How does a small protein grip a surface where positive charges, neutral polar groups and greasy side chains lie close together? Each calls for a different partner, and covering a polar group without giving it one carries a cost. This site, formed by helices and loops, belongs to an archaeal protein containing a DtxR-type helix-turn-helix domain. The binder is a nanobody, with three variable loops (CDR1 to CDR3) on a supporting framework.

Target sequence: MRKAKDYLLTIYTLQRKYKVARVRDVANYLGLTKAAVTITVKGLVRRGLVKHERYSYIELTPQGESLAVPLYTSAQRLAAIFRELGMSSAIARSTAEYIVVSAPGNVLSQFLTALEAFKKGG

Starting nanobody: QVQLQESGGGLVQAGGSLRLSCAVSGIIFSDAIMYWYRQAPGKQRELVAIISTTGSTYYADSAKGRFTISRDNTKNTVYLQMDNLKPEDTAVYYCNALDTDDDYWGQGTQVTVSS

Co-folded model of the target and the binder:
């Protein structure tokens, strides 16, 4: 499931930034080949998480979006905290995204809650 | 321990109805997409229906207009209402949960539609 988190987060991020997500854009963002991205996207299509016809954009389905939006929101929250701690915007974003796609959801939730409580109290 | 337990399967005459249930424990149910799949003998498992965490639904062509997926987050249960059943609907029906962390499968419930 970690690879799917990377893809769902990336597709949603690209859609918000550029309105569309293309295979080449996902490949560039993740540092992967277009072939590797195509294989994974086919798996996401089979699970009903995205729609992708050959040579067209990748589109999140409503169910795919329901998984992607919380990942995106958590990454934005965590990146904002990292910037307040003095990290550059680029490092804050990449570090936040890495944590969000790597951590189990319960661990991530507890981590964000603790960080936000510390920041407010401290 | 994650548990998905399907129920409500059985033998029914063509044109009849069944309601399948899948009770889920061990995960945060409201954070999971819920699926129904089915597998007929000698065939590949196929998607029947999806319900998102927000209640949006998707149906395979074979299920449209006859089947309804729903969820009750207070009971941690997903349902599949199957109406106007046909012999070709005969299969083992599987409940499947997907959250951001993992993919969980039930053991399946047999549905047999006699002509």
């Amino acid at each position: 499931m970690r690879k799917a988190k990377d893809y769902l987060l990336t597709i949603y991020t690209l859609q918000r930034k550029y309105k569309v997500a293309r295979v080449r854009d996902v490949a560039n963002y993740l540092g992967l080949t277009k072939a590797a991205v195509t294989i994974t996207v086919k798996g996401l299509v089979r699970r009903g998480l995205v729609k992708h016809e050959r040579y067209s954009y990748i589109e999140l389905t409503p169910q795919g979006e329901s998984l992607a939006v919380p990942l995106y929101t958590s990454a934005q929250r965590l990146a904002a905290i990292f910037r307040e701690l003095g990290m550059s915007s680029a490092i804050a974003r990449s570090t936040a995204e890495y944590i969000v796609v790597s951590a189990p959801g319960n661990v991530l939730s507890q981590f964000l809650t603790a960080l936000e409580a510390f920041k407010k109290g401290g | 321990q994650v548990q998905l337990q399907e129920s409500g399967g059985g033998l029914v005459q063509a044109g009849g109805s069944l309601r399948l249930s899948c009770a889920v424990s061990g995960i945060i149910f409201s954070d999971a997409i819920m699926y129904w799949y089915r597998q007929a003998p000698g065939k590949q498992r196929e998607l029947v229906a999806i319900i998102s965490t927000t209640g949006s639904t998707y149906y395979a062509d074979s299920a449209k207009g006859r089947f309804t997926i729903s969820r009750d987050n207070t009971k941690n249960t997903v349902y599949l209402q199957m109406d106007n059943l046909k012999p070709e609907d005969t299969a083992v029906y599987y409940c499947n949960a997907l959250d951001t962390d993992d993919d969980y499968w039930g053991q399946g419930t047999q549905v047999t539609v006699s002509s």

Residues are numbered sequentially along each chain, without an antibody numbering scheme, and every mutation is in the binder. Nothing here comes from the laboratory: the structures are computed, and each effect is judged from the predicted interface.

## Trial 1: I50Y

What does I50Y do in CDR2 of the starting design? It is predicted to be strongly deleterious. The binder's Ile50 rests against target Gln63, whereas the tyrosine lies against target Gly48 instead. Elsewhere, binder Thr100 gains a backbone hydrogen bond with target Lys5, and binder Asp103 meets target Met1. These additions do not compensate, which suggests that the fit against Gln63 matters more.

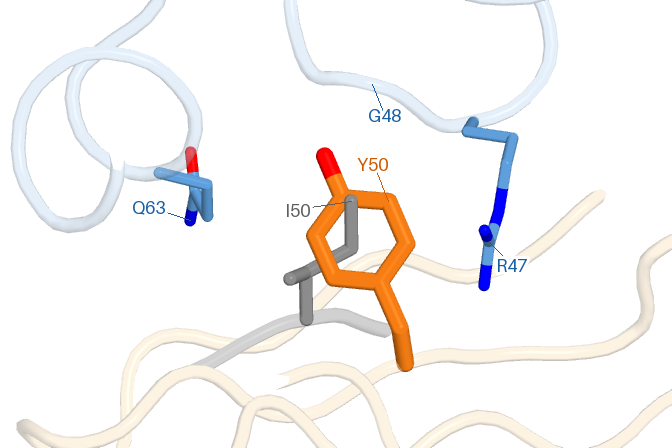
I50Y, with the old side chain in gray, the new one in orange, and target Arg47, Gly48 and Gln63 in blue. Here and below, any dashes link polar atoms that lie close in one sampled model; the text goes by what most predictions agree on, which may be fewer bonds.

## Trial 2: S52Q and T53Q

How do two glutamines fare in CDR2? Together, S52Q and T53Q are predicted to be strongly deleterious. The binder's Ser52 sits against target Gln63, and its Thr53 grazes target Ser66. The variant cannot be placed reliably on the target. Longer side chains may crowd this helix, though either mutation could be responsible.

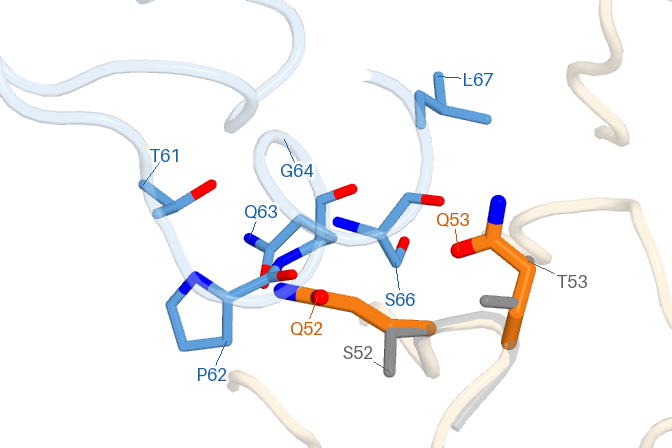
S52Q and T53Q laid onto the earlier pose, near target Pro62, Gln63, Ser66 and Leu67.

## Trial 3: Y58V and D99W

What follows from shrinking a CDR2 residue with Y58V and enlarging a CDR3 residue with D99W? The prediction is strongly deleterious. The binder's Tyr58 only brushes target Gln63, and its Asp99 only brushes target Met1 and Leu67, yet the variant has no dependable binding arrangement. Such faint contacts do not explain the result.

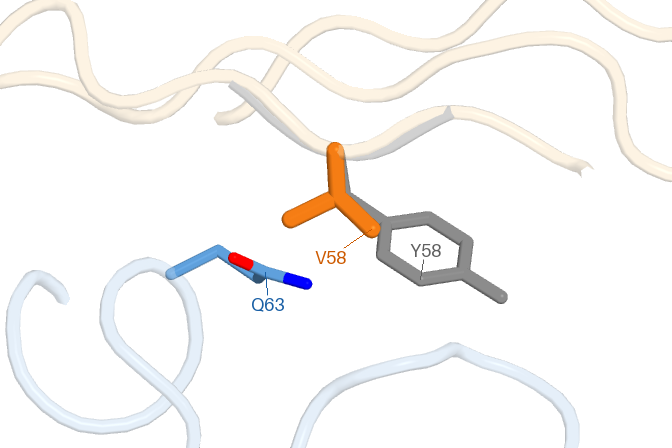
Y58V laid onto the earlier pose, beside target Gln63.

## Trial 4: N96P and L98I

Can CDR3 take N96P and L98I together? The pair is predicted to be strongly deleterious, leaving the binder's position uncertain. Originally, binder Asn96 hydrogen-bonds to target Arg47, and binder Leu98 nestles against target Met1, Leu49 and Leu67. Proline cannot supply that side-chain bond and restricts the backbone, while isoleucine branches closer to the backbone than leucine. Either change could upset the fit.

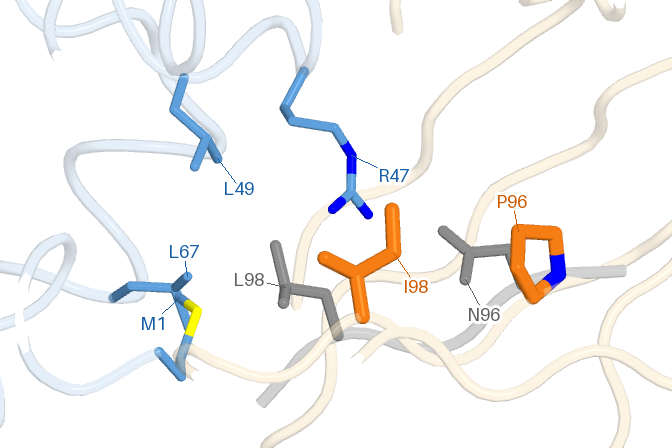
N96P and L98I laid onto the earlier pose, with target Met1, Arg47, Leu49 and Leu67.

## Trial 5: D101K

What happens when D101K reverses a charge in CDR3? This mutation is predicted to be strongly deleterious. The binder's Asp101 forms a salt bridge with target Lys5, leans on target Pro104 and hydrogen-bonds to the backbone of target Gly105. With lysine, no trustworthy complex emerges, plausibly because a positive group now faces another positive group and cannot accept a hydrogen bond.

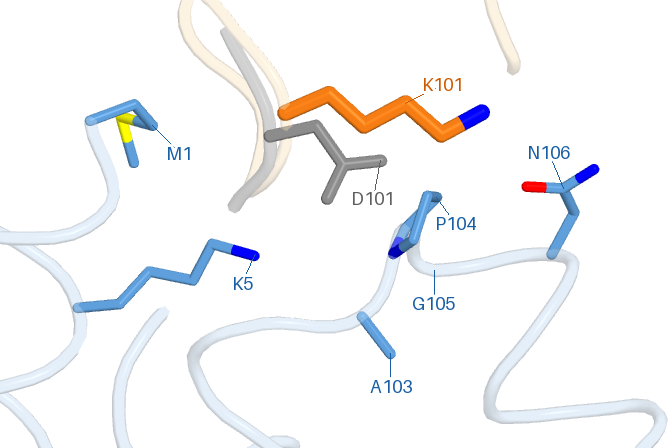
D101K, with target Lys5, Pro104 and Gly105 among the surrounding residues.

## Trial 6: S52Y and L98F

How does the interface respond to aromatic rings in CDR2 and CDR3? S52Y with L98F is predicted to be strongly deleterious, and the docking becomes unreliable. The rings replace the binder's serine against target Gln63 and its leucine against target Met1, Leu49 and Leu67. Phenylalanine keeps the greasy character of leucine, so bulk or shape is a reasonable suspect, but this trial cannot say at which position.

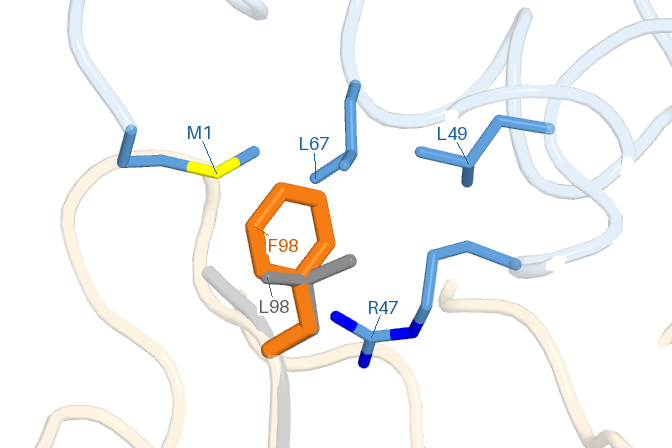
L98F laid onto the earlier pose, among target Met1, Arg47, Leu49 and Leu67.

## Trial 7: I33V

Does it matter if I33V trims one carbon from CDR1? The mutation is predicted to be beneficial, and this variant becomes the best design so far. Like the isoleucine before it, binder Val33 lies against target Gln63 and Leu67. The unchanged contacts offer no explanation, although a shorter branched side chain may settle more easily against the helix.

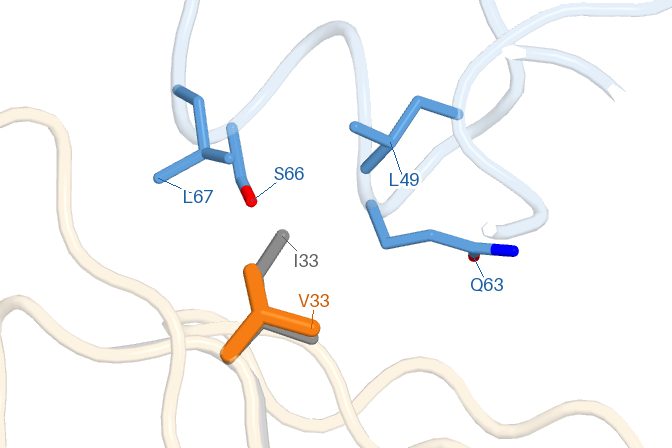
I33V beside target Leu49, Gln63, Ser66 and Leu67.

## Trial 8: I50W

With Val33 carried forward, what does I50W do in CDR2? Its predicted effect is strongly deleterious. The binder's isoleucine against target Gln63 gives way to the largest side chain, and the complex can no longer be modelled with confidence. Taken with the tyrosine result, this suggests that a broad ring cannot reproduce the fit of isoleucine.

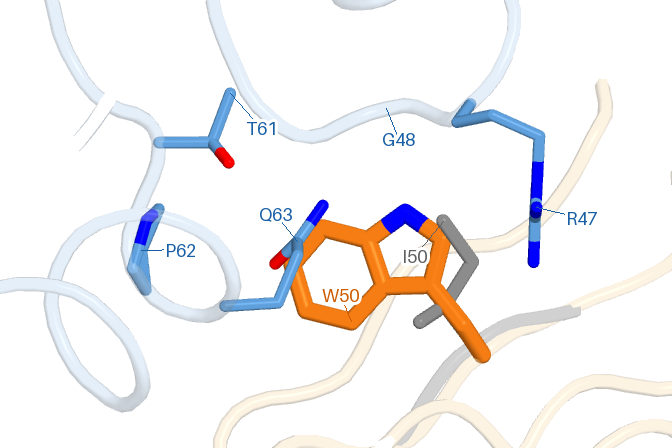
I50W laid onto the earlier pose, near target Arg47, Gly48, Pro62 and Gln63.

## Trial 9: I50L and L98V

What about two exchanges among aliphatic residues, I50L in CDR2 and L98V in CDR3? They are predicted to be strongly deleterious, with no credible placement of the binder. The first moves a branch point in the side chain facing target Gln63, and the second shortens the one reaching target Met1, Leu49 and Leu67. Hydrophobicity alone seems insufficient for at least one of these positions.

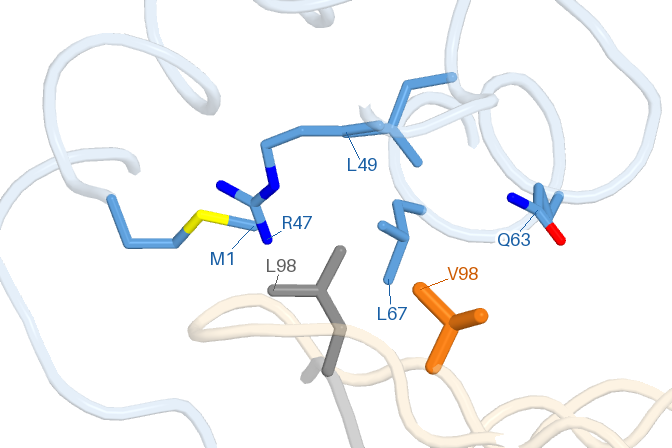
L98V with target Met1, Arg47, Leu49, Gln63 and Leu67.

## Trial 10: D103H

Can histidine stand in for aspartate in CDR3? D103H is predicted to be strongly deleterious. The binder's Asp103 makes a salt bridge with target Arg47, and the variant finds no convincing pose. Histidine can form hydrogen bonds but offers no negative charge, which is probably what the arginine needs from this position.

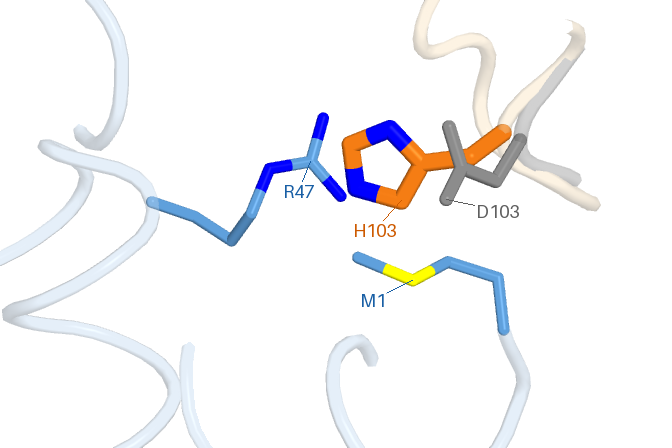
D103H laid onto the earlier pose, beside target Met1 and Arg47.

## Trial 11: D103G

What if D103G removes that side chain altogether? This too is predicted to be strongly deleterious, and the binder's placement is again uncertain. Glycine cannot crowd target Arg47, so excess bulk cannot explain both replacements. The missing salt bridge can, although glycine may also loosen the loop.

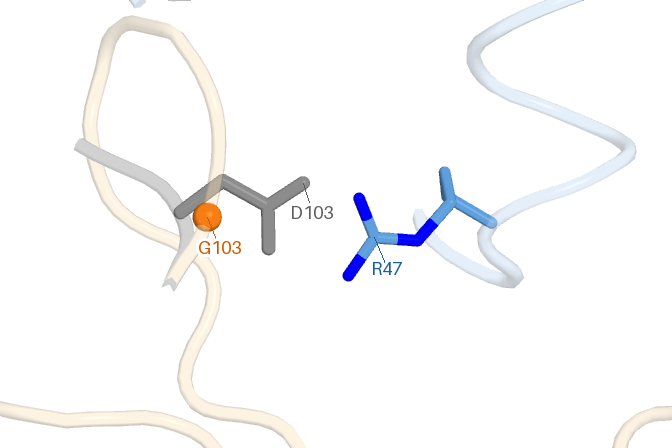
D103G laid onto the earlier pose, facing target Arg47.

## Trial 12: Y35V

How does CDR1 respond when Y35V exchanges a ring for a small branched group? The mutation is predicted to be deleterious. The binder's Tyr35 lies against target Arg47 and hydrogen-bonds to its backbone, whereas valine keeps no consistent contact.

The pose also shifts. In the binder's framework, Tyr37 moves its hydrogen bond from target Arg47 to Gln63, while binder Val33 and Ser52 leave that glutamine. Val33 now meets target Ser66, and binder Asp31 bonds to the backbone of target Asn106. Tyr35 therefore appears to help hold the whole binder in register.

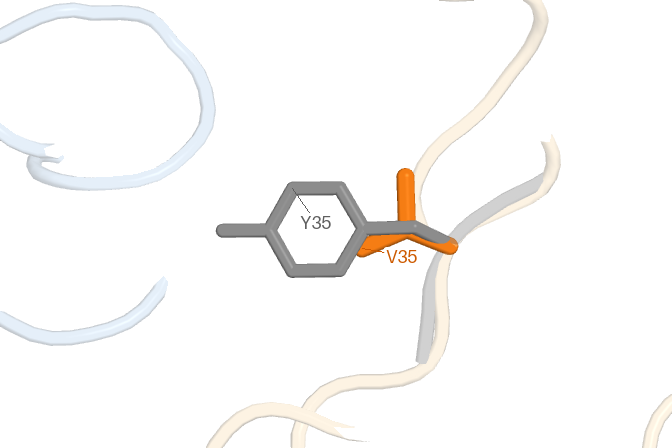
Y35V with the old binder laid onto the new pose, where no target residue is close enough to be drawn.

## Trial 13: S52T and N96D

What comes of S52T in CDR2 combined with N96D in CDR3? The combination is predicted to be strongly deleterious and yields no reliable complex. Threonine adds a methyl group where binder Ser52 meets target Gln63, and aspartate adds a charge where binder Asn96 bonds to target Arg47. Opposite charges look attractive, but binder Asp103 already pairs with that arginine. Crowding or repulsion between the acids could be involved, and the two mutations cannot be separated.

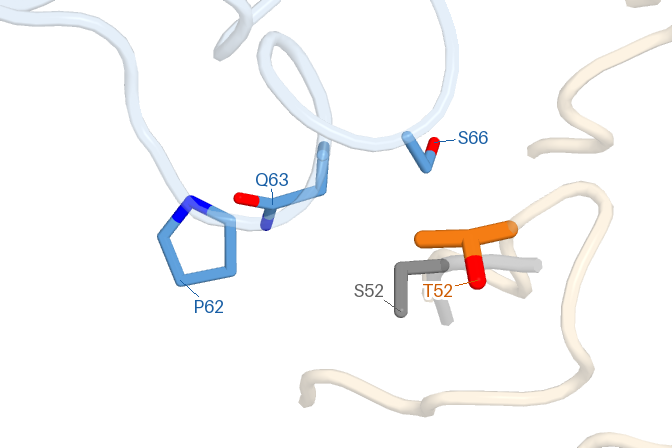
S52T beside target Pro62, Gln63 and Ser66.

## Trial 14: S56K

What does a long, positive side chain do further along CDR2? S56K is predicted to be neutral and is not kept. The binder's Ser56 skims target Pro62, while the lysine makes fuller contact with it. That brings no evident gain, perhaps because fixing a flexible side chain costs about as much as the contact returns.

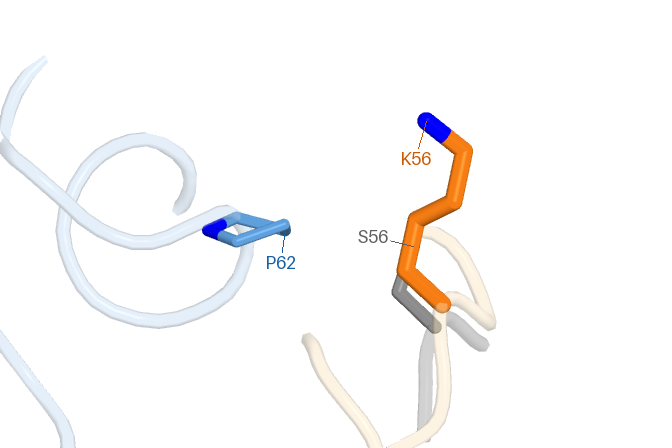
S56K next to target Pro62.

## Trial 15: D99N and T100V

How does CDR3 fare when D99N removes a charge and T100V removes a hydroxyl? The pair is predicted to be beneficial, and both join Val33 in the best design so far. Binder Asn99 grazes target Met1 and Leu67, just as the aspartate did. Binder Val100 keeps the threonine's contacts with target Lys5, Leu67 and Leu71, while binder Leu98 loses its contact with Leu67.

Valine has much the same shape as threonine and may better suit two leucines and the carbon chain of a lysine. Neither mutation is tested alone, however, so the credit belongs to the pair.

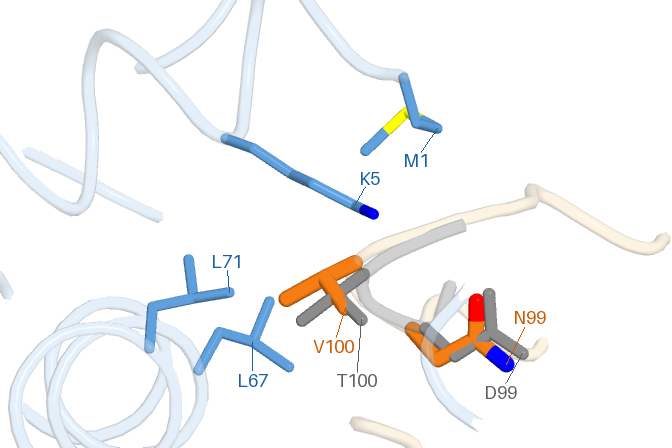
D99N and T100V with target Met1, Lys5, Leu67 and Leu71.

## Trial 16: T53S

What is the effect of dropping a methyl group from CDR2 with T53S? It is predicted to be deleterious. In the best design so far, binder Thr53 presses against target Ser66 and hydrogen-bonds to it. Serine retains a hydroxyl but hardly reaches that partner, and binder Leu98 regaining target Leu67 does not make up the difference. The methyl may both fill space and orient the hydroxyl.

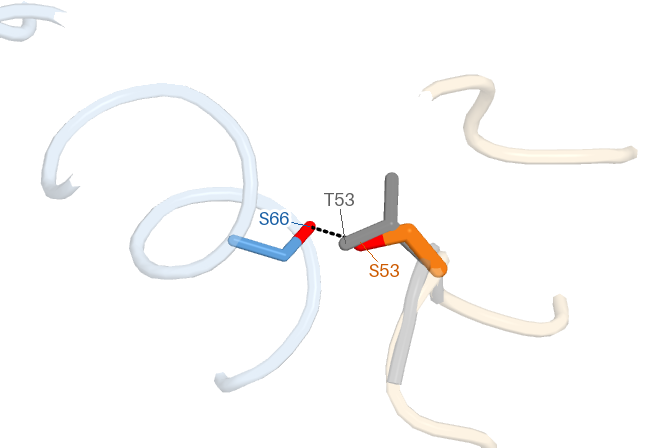
T53S opposite target Ser66.

## Trial 17: D31L and L98I

What results from pairing D31L in CDR1 with L98I in CDR3? The predicted outcome is strongly deleterious. Binder position 31 only brushes target Leu67, whether it holds aspartate or leucine. At binder position 98, isoleucine keeps target Leu49 but trades Met1 for Leu67. Losing the methionine may matter, as may placing a greasy residue where it finds little to touch.

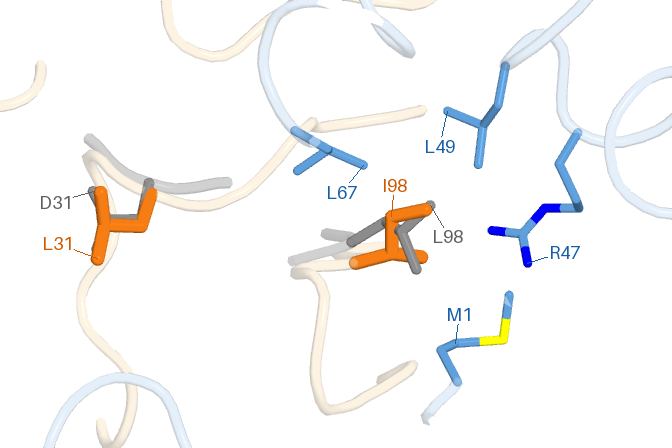
D31L and L98I with target Met1, Arg47, Leu49 and Leu67.

## Trial 18: S52Y

How does S52Y behave in CDR2 without an accompanying mutation? It is predicted to be strongly deleterious by itself, with no dependable docking. The binder's small serine fits against target Gln63, where a ring probably lacks room. All the replacements tried here are larger than serine and all appear in poorer designs, though only tyrosine is tested alone.

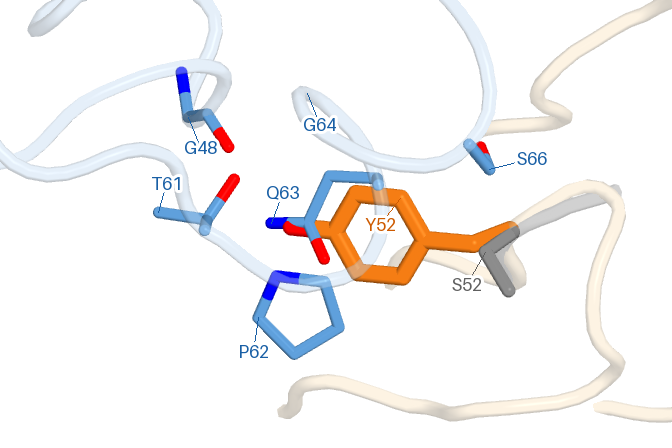
S52Y laid onto the earlier pose, near target Gly48, Pro62, Gln63 and Ser66.

## Trial 19: D103Y

Can an aromatic ring serve in CDR3 through D103Y? The mutation is predicted to be strongly deleterious, and the binding arrangement is left unresolved. Tyrosine can stack against arginine in principle, but it cannot replace the salt bridge from binder Asp103 to target Arg47. Histidine, glycine and tyrosine differ widely in shape, so their shared lack of negative charge is the simplest explanation.

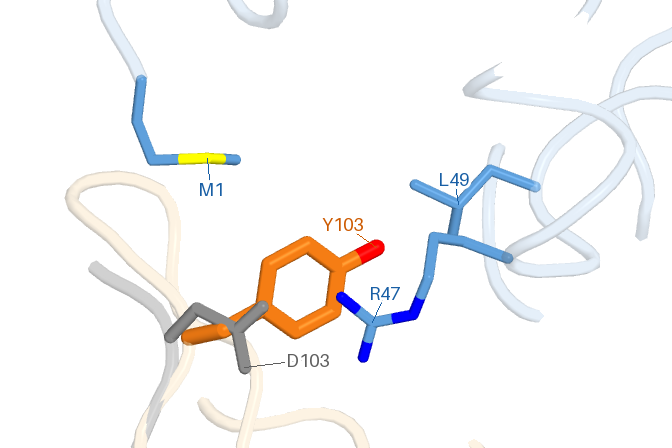
D103Y laid onto the earlier pose, with target Met1, Arg47 and Leu49.

## What this target wants

The best design overall comes from trial 15 and carries I33V, D99N and T100V. Its interface is modelled with confidence and is predicted to be far better than that of the starting design.

Final nanobody: QVQLQESGGGLVQAGGSLRLSCAVSGIIFSDAVMYWYRQAPGKQRELVAIISTTGSTYYADSAKGRFTISRDNTKNTVYLQMDNLKPEDTAVYYCNALNVDDDYWGQGTQVTVSS

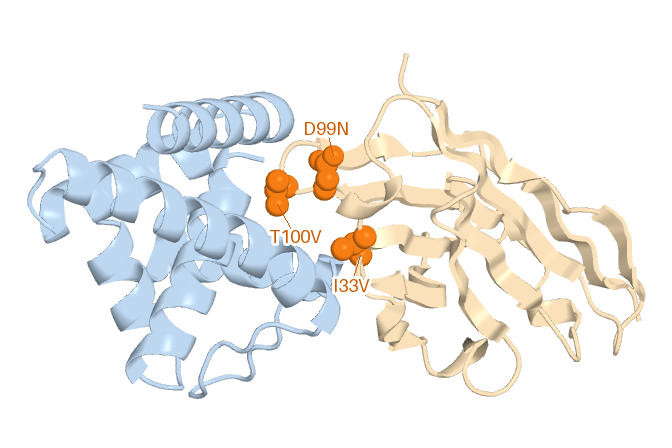
The whole final complex, with the target in pale blue, the binder in pale orange and the mutated side chains as orange spheres.

Around target Arg47, the predictions favor a polar network: the binder's Asp103 for the salt bridge, Tyr35 for packing and a backbone hydrogen bond, and Tyr37 and Asn96 for further hydrogen bonds. The evidence is direct for Asp103 and Tyr35, whereas Asn96 changes only in pairs and Tyr37 is untested. A second acid, binder Asp101, is favored opposite target Lys5.

Along the target helix bearing Gln63, Ser66 and Leu67, the predictions favor compact binder side chains: valine at 33, isoleucine at 50, serine at 52 and threonine at 53. Binder position 56, beside target Pro62, accepts serine or lysine. The greasy target residues Met1, Leu49, Leu67 and Leu71 are best met by the binder's Leu98 and Val100, the latter accompanied by Asn99. Every replacement of Leu98 appears in a poorer design, but always with another mutation.

The predictions argue against rings at binder positions 50 and 52, against shrinking Tyr35 or Thr53, and against reversing the charge at 101 or removing it at 103. They favor keeping both salt bridges and making small adjustments to the shape and polarity of the side chains near the target's Leu67.